Client: The target is the blue light- and temperature-regulated antirepressor YcgF from Vibrio.

Target sequence: MPLSRLIYASTMSTECNIDEIDRILASARTHNERNRVSGVLHYSNRYFFQYLEGEMAQVEDTYERIMVDPRHAALRLIDLSVVRERAFGDWTMAYVPESASLAALHQKFCGGEVFDPRSLSLAEALQVFEAFKHCLPTAHCERLRERHVLSTTRLGLGE

Starting minibinder: VVYRLAFRLGPGRFRLYEFYREDPNSDEVFIAKITDYSASPGGSQSESTRRFTKKEIEKLKKNR

This is the structural model for those sequences.
Amino acid sequence: MPLSRLIYASTMSTECNIDEIDRILASARTHNERNRVSGVLHYSNRYFFQYLEGEMAQVEDTYERIMVDPRHAALRLIDLSVVRERAFGDWTMAYVPESASLAALHQKFCGGEVFDPRSLSLAEALQVFEAFKHCLPTAHCERLRERHVLSTTRLGLGE
Amino acid sequence: VVYRLAFRLGPGRFRLYEFYREDPNSDEVFIAKITDYSASPGGSQSESTRRFTKKEIEKLKKNR
């Protein structure tokens, strides 16, 4: 089965708060390990922005779970396409939090006061995720981050 | 949103129902916001609304 990429954006539900991000990440990492899905989640100013990779059926199943997750609202599906290789294959779900070092990136693509990834083109979304790679720790940092905000899980290892 | 139902319409195509009570004090009739997603390059989606009775929602749940 071919490798697929899915990119989406959403808002954090009004009934949800930032403390839920740890639970979102834990659930995503468990599910993704079982289903050989890899990816990156970015959160900024109540917007979720996510990149998922895996077999088409598993990526679609993952998006379907997100669609009914009460912590997500106002979803926008930006891409689902076949790709040749994983961009984030070392990560069941890497997390890129909001930070001052990302402000220039946010300003470049959204221009205004708020980074809203639902407004991005596919080309713009890909540039943003490429920039996120520079924010991720290398695999040798896995033990220090184990299952928290910034973590590495080797494909198939389980946590 | 009282609850949601999601359906796979085909490869790269999805439908989401988001149900809201028509009357905040009743659970007999709902307004559904229906979003159809298509994952063509750049993605696309369309939205519509439809009124559902509780019985119609239960029937929809059985068809998942």
């Amino acid at each position: 089965m071919p490798l697929s990429r899915l990119i989406y954006a959403s808002t954090m539900s009004t009934e949800c708060n930032i403390d839920e991000i740890d639970r979102i990440l834990a659930s995503a990492r468990t599910h993704n390990e079982r289903n050989r899905v890899s990816g990156v989640l970015h959160y900024s100013n109540r917007y979720f922005f996510q990149y998922l990779e895996g077999e088409m059926a598993q990526v679609e199943d993952t998006y379907e779970r997100i669609m009914v997750d009460p912590r997500h609202a106002a979803l926008r599906l930006i891409d689902l396409s076949v790709v040749r290789e994983r961009a984030f294959g070392d990560w069941t779900m890497a997390y890129v939090p909001e930070s001052a070092s990302l402000a220039a990136l946010h300003q470049k693509f959204c221009g205004g006061e708020v980074f809203d990834p639902r407004s991005l083109s596919l080309a713009e979304a890909l540039q943003v995720f490429e920039a996120f790679k520079h924010c991720l720790p290398t695999a040798h940092c896995e033990r220090l981050r184990e299952r928290h905000v910034l973590s590495t899980t080797r494909l198939g290892l389980g946590e | 949103v009282v609850y949601r139902l999601a359906f796979r319409l085909g490869p790269g195509r999805f439908r989401l129902y988001e149900f809201y009570r028509e009357d905040p004090n009743s659970d007999e009739v709902f307004i559904a916001k229906i979003t159809d997603y298509s994952a063509s390059p750049g993605g696309s989606q369309s939205e519509s609304t439809r009124r559902f009775t509780k019985k119609e929602i239960e029937k929809l749940k059985k068809n998942r």

Consultant: All structures and binding changes here are computed from predicted interfaces, not measured.

Client: Tell me whether R15L, G43S and Q45S together affect binding.

Consultant: They seem to: predicted binding weakens sharply. In the parent, binder Gly43 and Gln45 hydrogen-bond to the backbone of a target strand, at Ile78 and Leu75 respectively, while Arg15 only grazes target Met67. The design has no reliable pose. Disturbed strand bonds are a plausible cause, but no single mutation can be blamed.

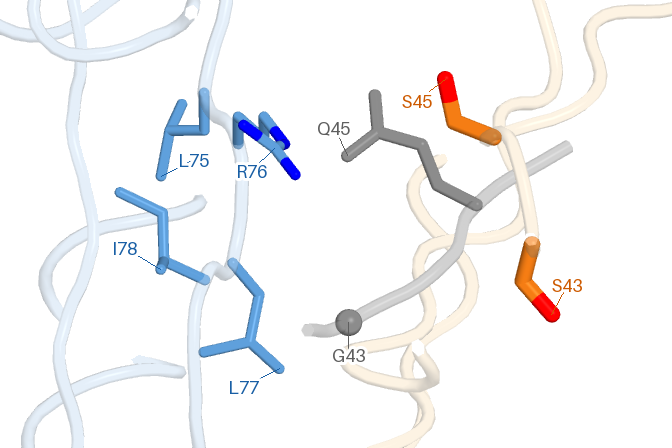
Q45S and G43S near target Leu75 to Ile78, with old side chains gray, new ones orange and target residues blue. These views use one predicted model apiece and draw its polar contacts as dashes; the text counts only contacts that most of the models share.

Client: R4V, R8A and G43D: keep or toss, binding-wise?

Consultant: Toss; modelled binding is far worse. Binder Arg4 normally hydrogen-bonds to the backbone of target Asp69 and His72, and Arg8 forms salt bridges with target Glu60, Asp61 and Glu64. Valine and alanine side chains can do neither. With Gly43 also replaced, three attachment points change at once, and the binder's placement becomes uncertain.

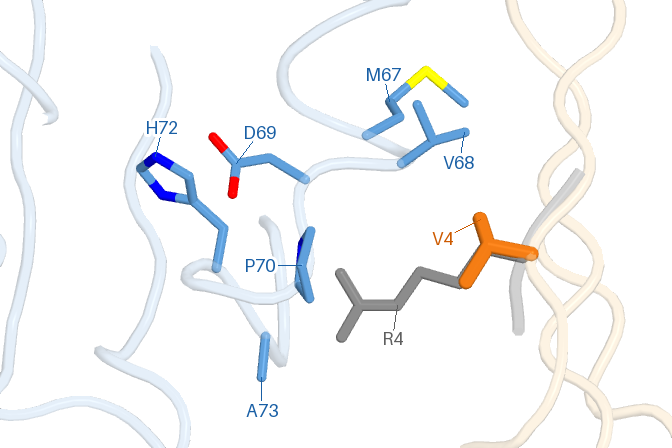
R4V laid onto the parent's pose, near target Val68, Asp69 and His72.

Client: What happens to binding with F7N, A39M and Q45Y?

Consultant: It is predicted to fall steeply. Binder Phe7 hardly meets target Glu64, but Ala39, in a loop, rests against target Leu77 and Leu80. Methionine may be too large there, and tyrosine may forfeit Gln45's hydrogen bond, though there is no dependable pose to check.

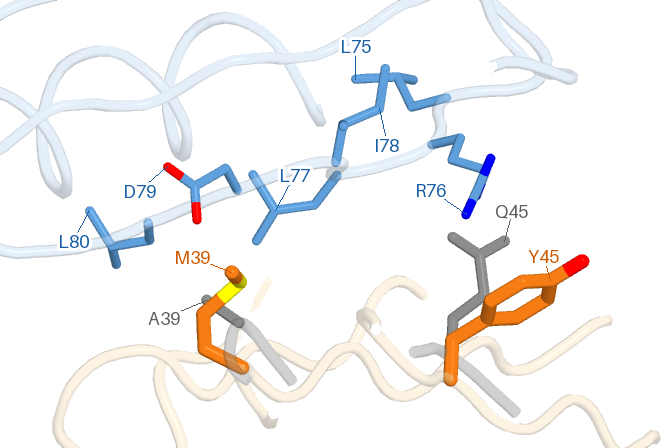
A39M and Q45Y beside target Leu75 to Leu80.

Client: Compared with the parent, does A39I alone improve binding?

Consultant: No, computed binding declines greatly, and no convincing pose remains. Isoleucine might seem a good partner for two target leucines, but its branched side chain probably needs more room than alanine's site offers.

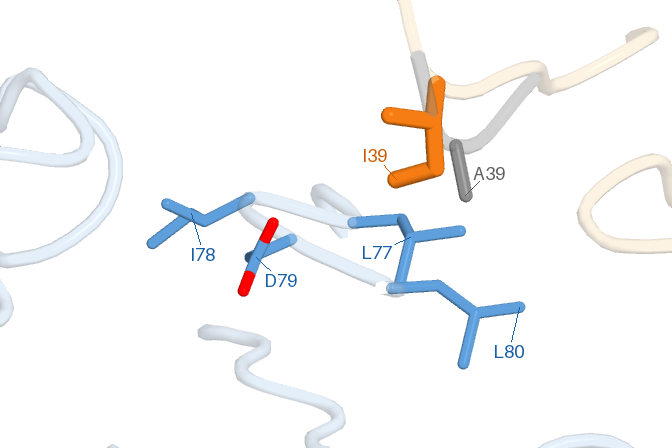
A39I beside target Leu77 to Leu80.

Client: Suppose R4L, F7H and A39L were present. Would this be a poorer binder?

Consultant: Yes, a far poorer one is predicted. The binder loses Arg4's hydrogen-bonding group, gains bulk at position 39 and changes the marginal Phe7. Either of the first two could explain why it cannot be placed reliably.

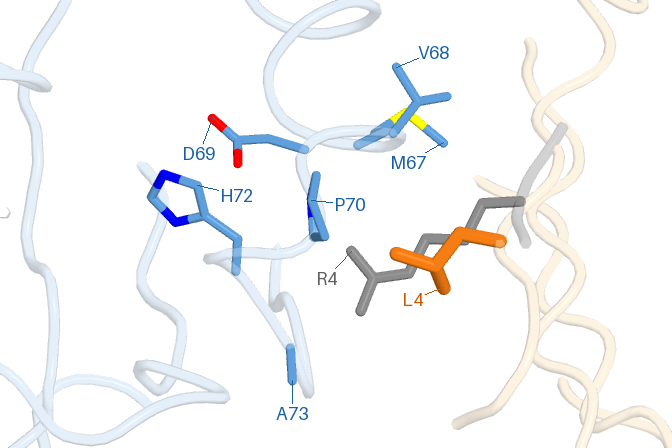
R4L near target Val68, Asp69 and His72.

Client: If the variant carried only R4L, would it lose grip on the target?

Consultant: Yes, its modelled grip loosens drastically. From the binder's first strand, Arg4 lies against target Val68 and reaches the backbone of the following loop. Leucine offers a greasy surface but no side-chain hydrogen bonds, and the pose becomes unreliable, suggesting those bonds matter.

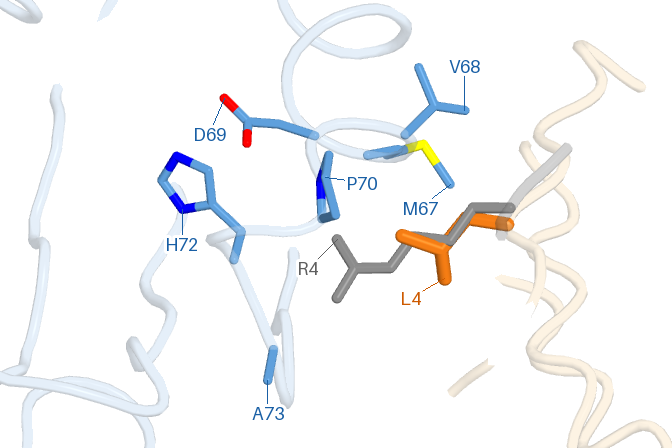
R4L with target Met67 to Pro70, His72 and Ala73.

Client: Tell me whether V1Q, E47T and S48T affect binding.

Consultant: They seem to: predicted binding improves, so this design becomes the parent. None of these positions touches the target steadily, before or after, although binder Arg4 gains a hydrogen bond to the backbone of target Met67. Threonine favors strands and might steady the binder's fourth strand, but the contacts single out no mutation.

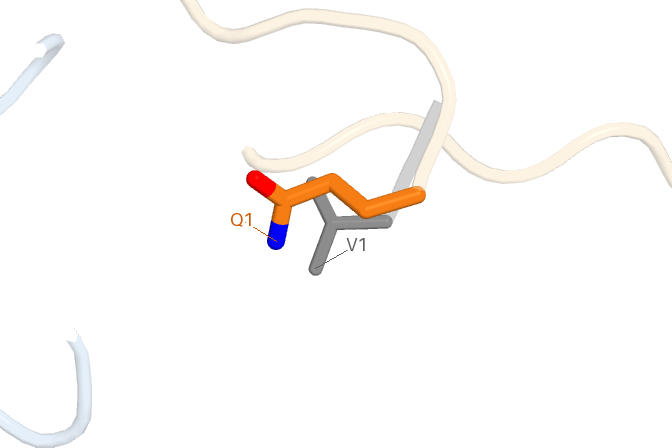
V1Q, with no target residue close enough to draw.

Client: F52I: keep or toss?

Consultant: Either; computed binding is about the same, and the parent stays. Neither side chain at this fourth-strand position makes lasting contact with the target.

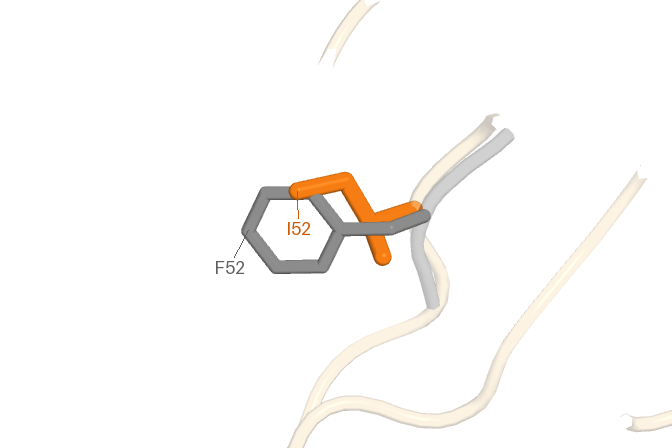
F52I, with no target residue within drawing range.

Client: If F7V, A39S and Q45E go in, what happens to binding?

Consultant: It is expected to decrease. Binder Ser39 keeps alanine's contacts with target Leu77, Asp79 and Leu80, while Val7 loses a faint touch on target Glu64. Binder Glu45 no longer bonds to the backbone of target Leu75, plausibly because glutamate lacks glutamine's hydrogen-bond donor. Each mutation's share of the cost is unknown.

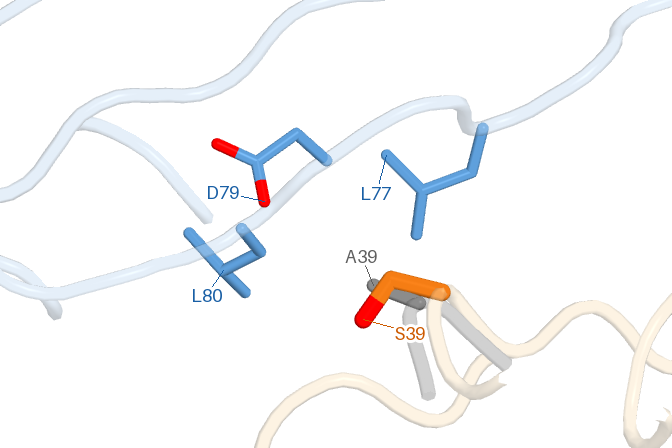
A39S beside target Leu77, Asp79 and Leu80.

Client: Against the parent, does the A39Y version bind better?

Consultant: No, predicted binding declines severely. Alanine's methyl group fits against target Leu77, Asp79 and Leu80, whereas tyrosine yields no trustworthy pose. Crowding is again the likely reason.

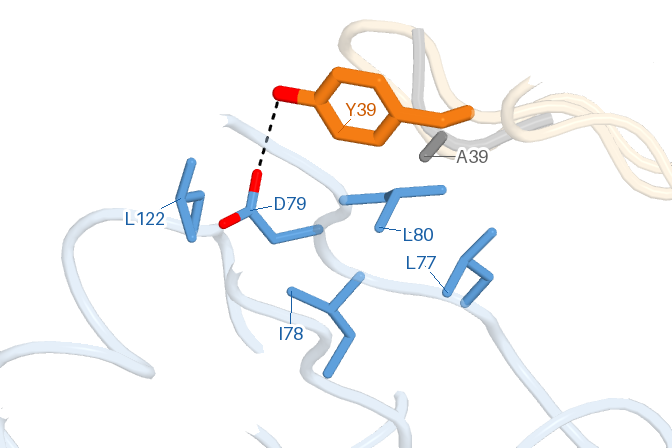
A39Y with target Leu77 to Leu80 and Leu122.

Client: Suppose S38V were present. Would the binder be poorer?

Consultant: Yes, poorer in the prediction. Ser38, on the binder's third strand, brushes target Leu77, and valine loses that touch. Elsewhere, binder Gln45 settles against target Arg76, but Arg8 loses its salt bridge to target Asp61, so the cost may be indirect.

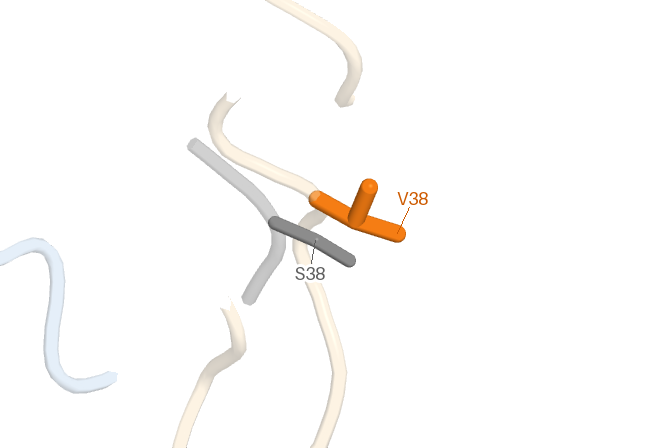
S38V, with no target residue near enough to show.

Client: Would a P41N variant lose grip?

Consultant: No, its computed grip tightens, and P41N is carried forward. Neither residue contacts the target steadily. Removing proline might relax the binder loop carrying Ala39, Gly42 and Gly43, but the contacts do not explain the gain.

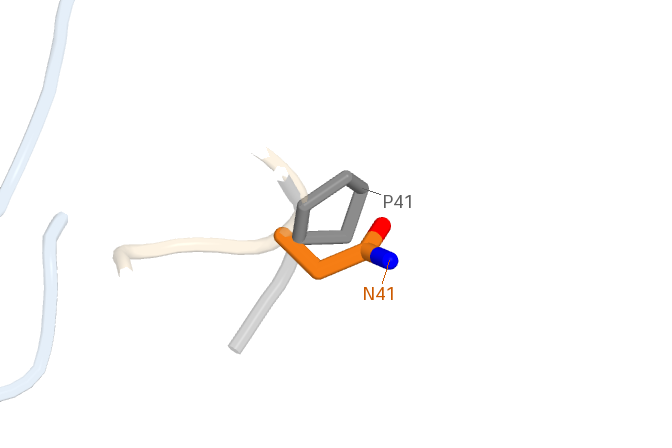
P41N, with no target residue close enough to draw.

Client: Tell me whether A6I, L16F and Q45R affect binding.

Consultant: They seem to: modelled binding weakens greatly. Binder Ala6 and Leu16 both lie against target Met67, while Gln45 only skims target Leu75 to Leu77 in this parent. Enlarging two residues around one methionine may overcrowd it, though without a reliable pose Q45R cannot be excluded as a cause.

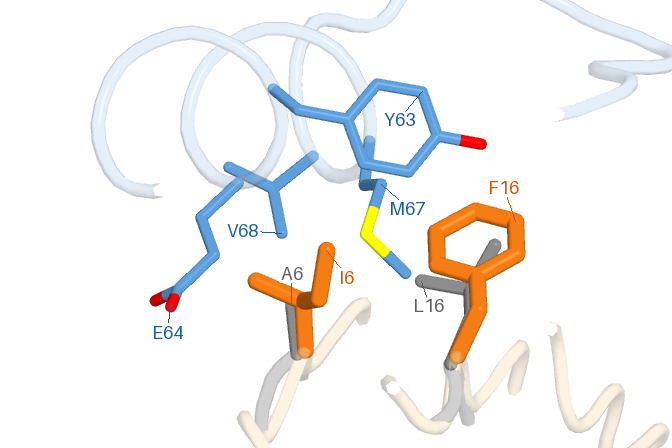
A6I and L16F laid onto the parent's pose, near target Tyr63, Glu64, Met67 and Val68.

Client: A39F: keep or toss?

Consultant: Toss; predicted binding is much worse. Alanine's fit against the target strand gives way to an uncertain placement. Phenylalanine lacks tyrosine's hydroxyl and also fails, which points to size as the problem.

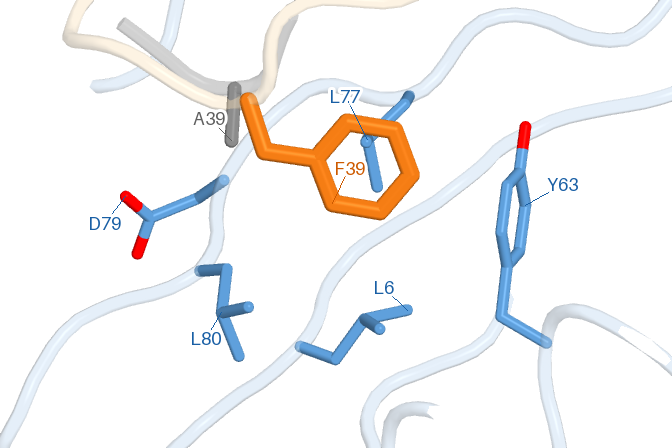
A39F laid onto the parent's pose, near target Leu6, Tyr63, Leu77, Asp79 and Leu80.

Client: What happens to binding with P11F?

Consultant: It is expected to stay put, so the parent is retained. Binder Pro11 grazes target Met56 and Glu60, and phenylalanine finds no steady contact there. Binder Gly12 loses its backbone hydrogen bond to Glu60 while Phe14 gains contact with target Leu80, perhaps an even trade.

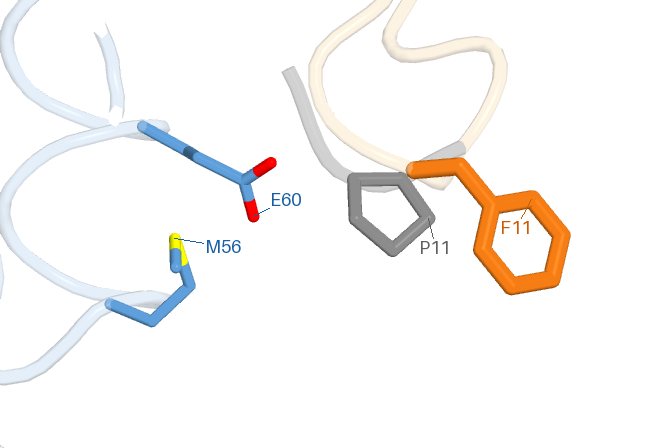
P11F near target Met56 and Glu60.

Client: Compared with the parent, has the Y37M version improved?

Consultant: Yes, predicted binding improves, making this the new parent. On the binder's third strand, Tyr37 contacts target Met67, Leu75 and Leu77; methionine instead meets Tyr63 and Leu77. Its flexible, nonpolar chain may fit better between the target's helix and strand.

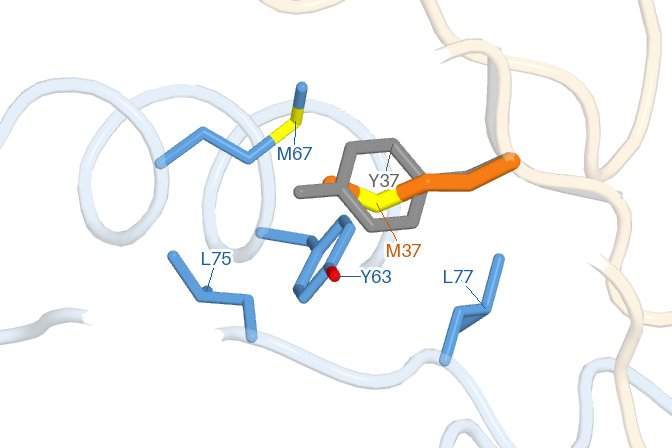
Y37M among target Tyr63, Met67, Leu75 and Leu77.

Client: Suppose R4K, G42Q and G43E were present. Would binding be poorer?

Consultant: Yes, it is modelled as poorer. Binder Lys4 preserves arginine's contacts, including the hydrogen bonds to target Met67, Asp69 and His72. The replacements for Gly42 and Gly43, however, lose their backbone bonds to target Arg76 and Ile78. That makes the loop the likelier culprit, since glycine allows backbone shapes that other residues resist.

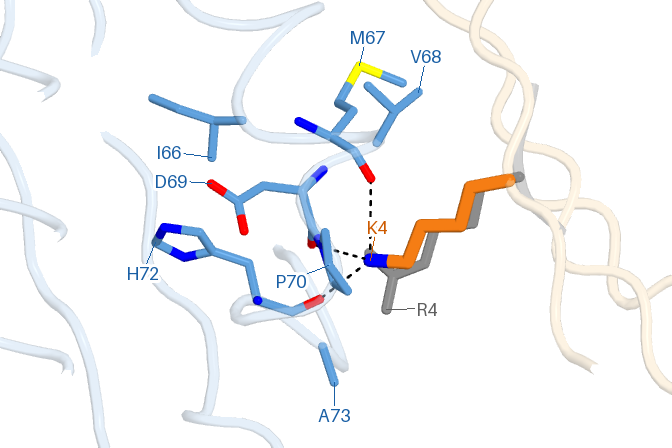
R4K near target Met67, Val68, Asp69 and His72.

Client: Would an R51K variant lose grip?

Consultant: No, its predicted grip stays about the same, and the parent stands. This swap preserves the charge at a fourth-strand position where neither residue steadily engages the target.

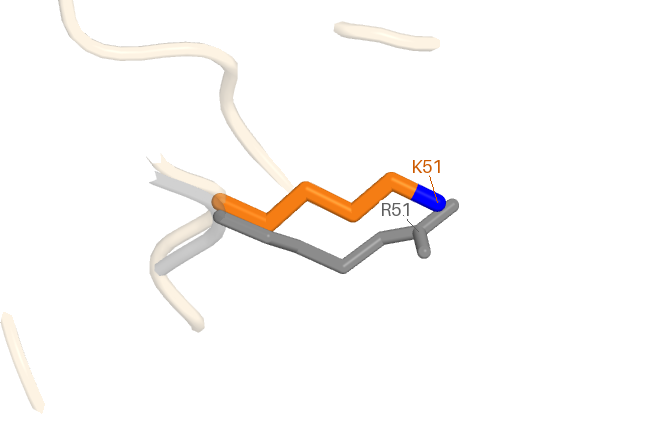
R51K, with no target residue within drawing range.

Client: Which design is best overall?

Consultant: The one carrying V1Q, Y37M, P41N, E47T and S48T. It is predicted to bind far better than the start, with a confidently modelled interface.

Final sequence: QVYRLAFRLGPGRFRLYEFYREDPNSDEVFIAKITDMSASNGGSQSTTTRRFTKKEIEKLKKNR

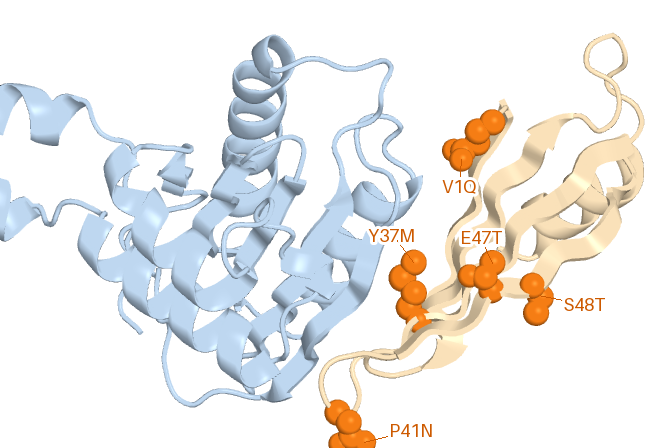
The final complex, with the target pale blue, the binder pale orange and side chains that differ from the start as orange spheres.

Client: What does this target want from a binder?

Consultant: The predictions favor a nonpolar center with polar anchors around it. Binder Ala6, Phe14, Leu16 and Met37 cover the patch formed by target Tyr63, Met67 and Leu77, with methionine preferred to tyrosine at 37. Position 4 suits a long, positive hydrogen-bond donor that reaches the target backbone. Binder Arg8 pairs with the acidic Glu60, Asp61 and Glu64 on the target helix, and Gly12 adds a backbone bond to Glu60.

Along the target strand, the predictions favor a small alanine at binder position 39, glycines at 42 and 43, and glutamine at 45, though the evidence for those last three, as for Arg8, comes from combined mutations. They argue against bulk at 39, a nonpolar residue at 4, valine at 38 and, more tentatively, enlarging 6 and 16 together.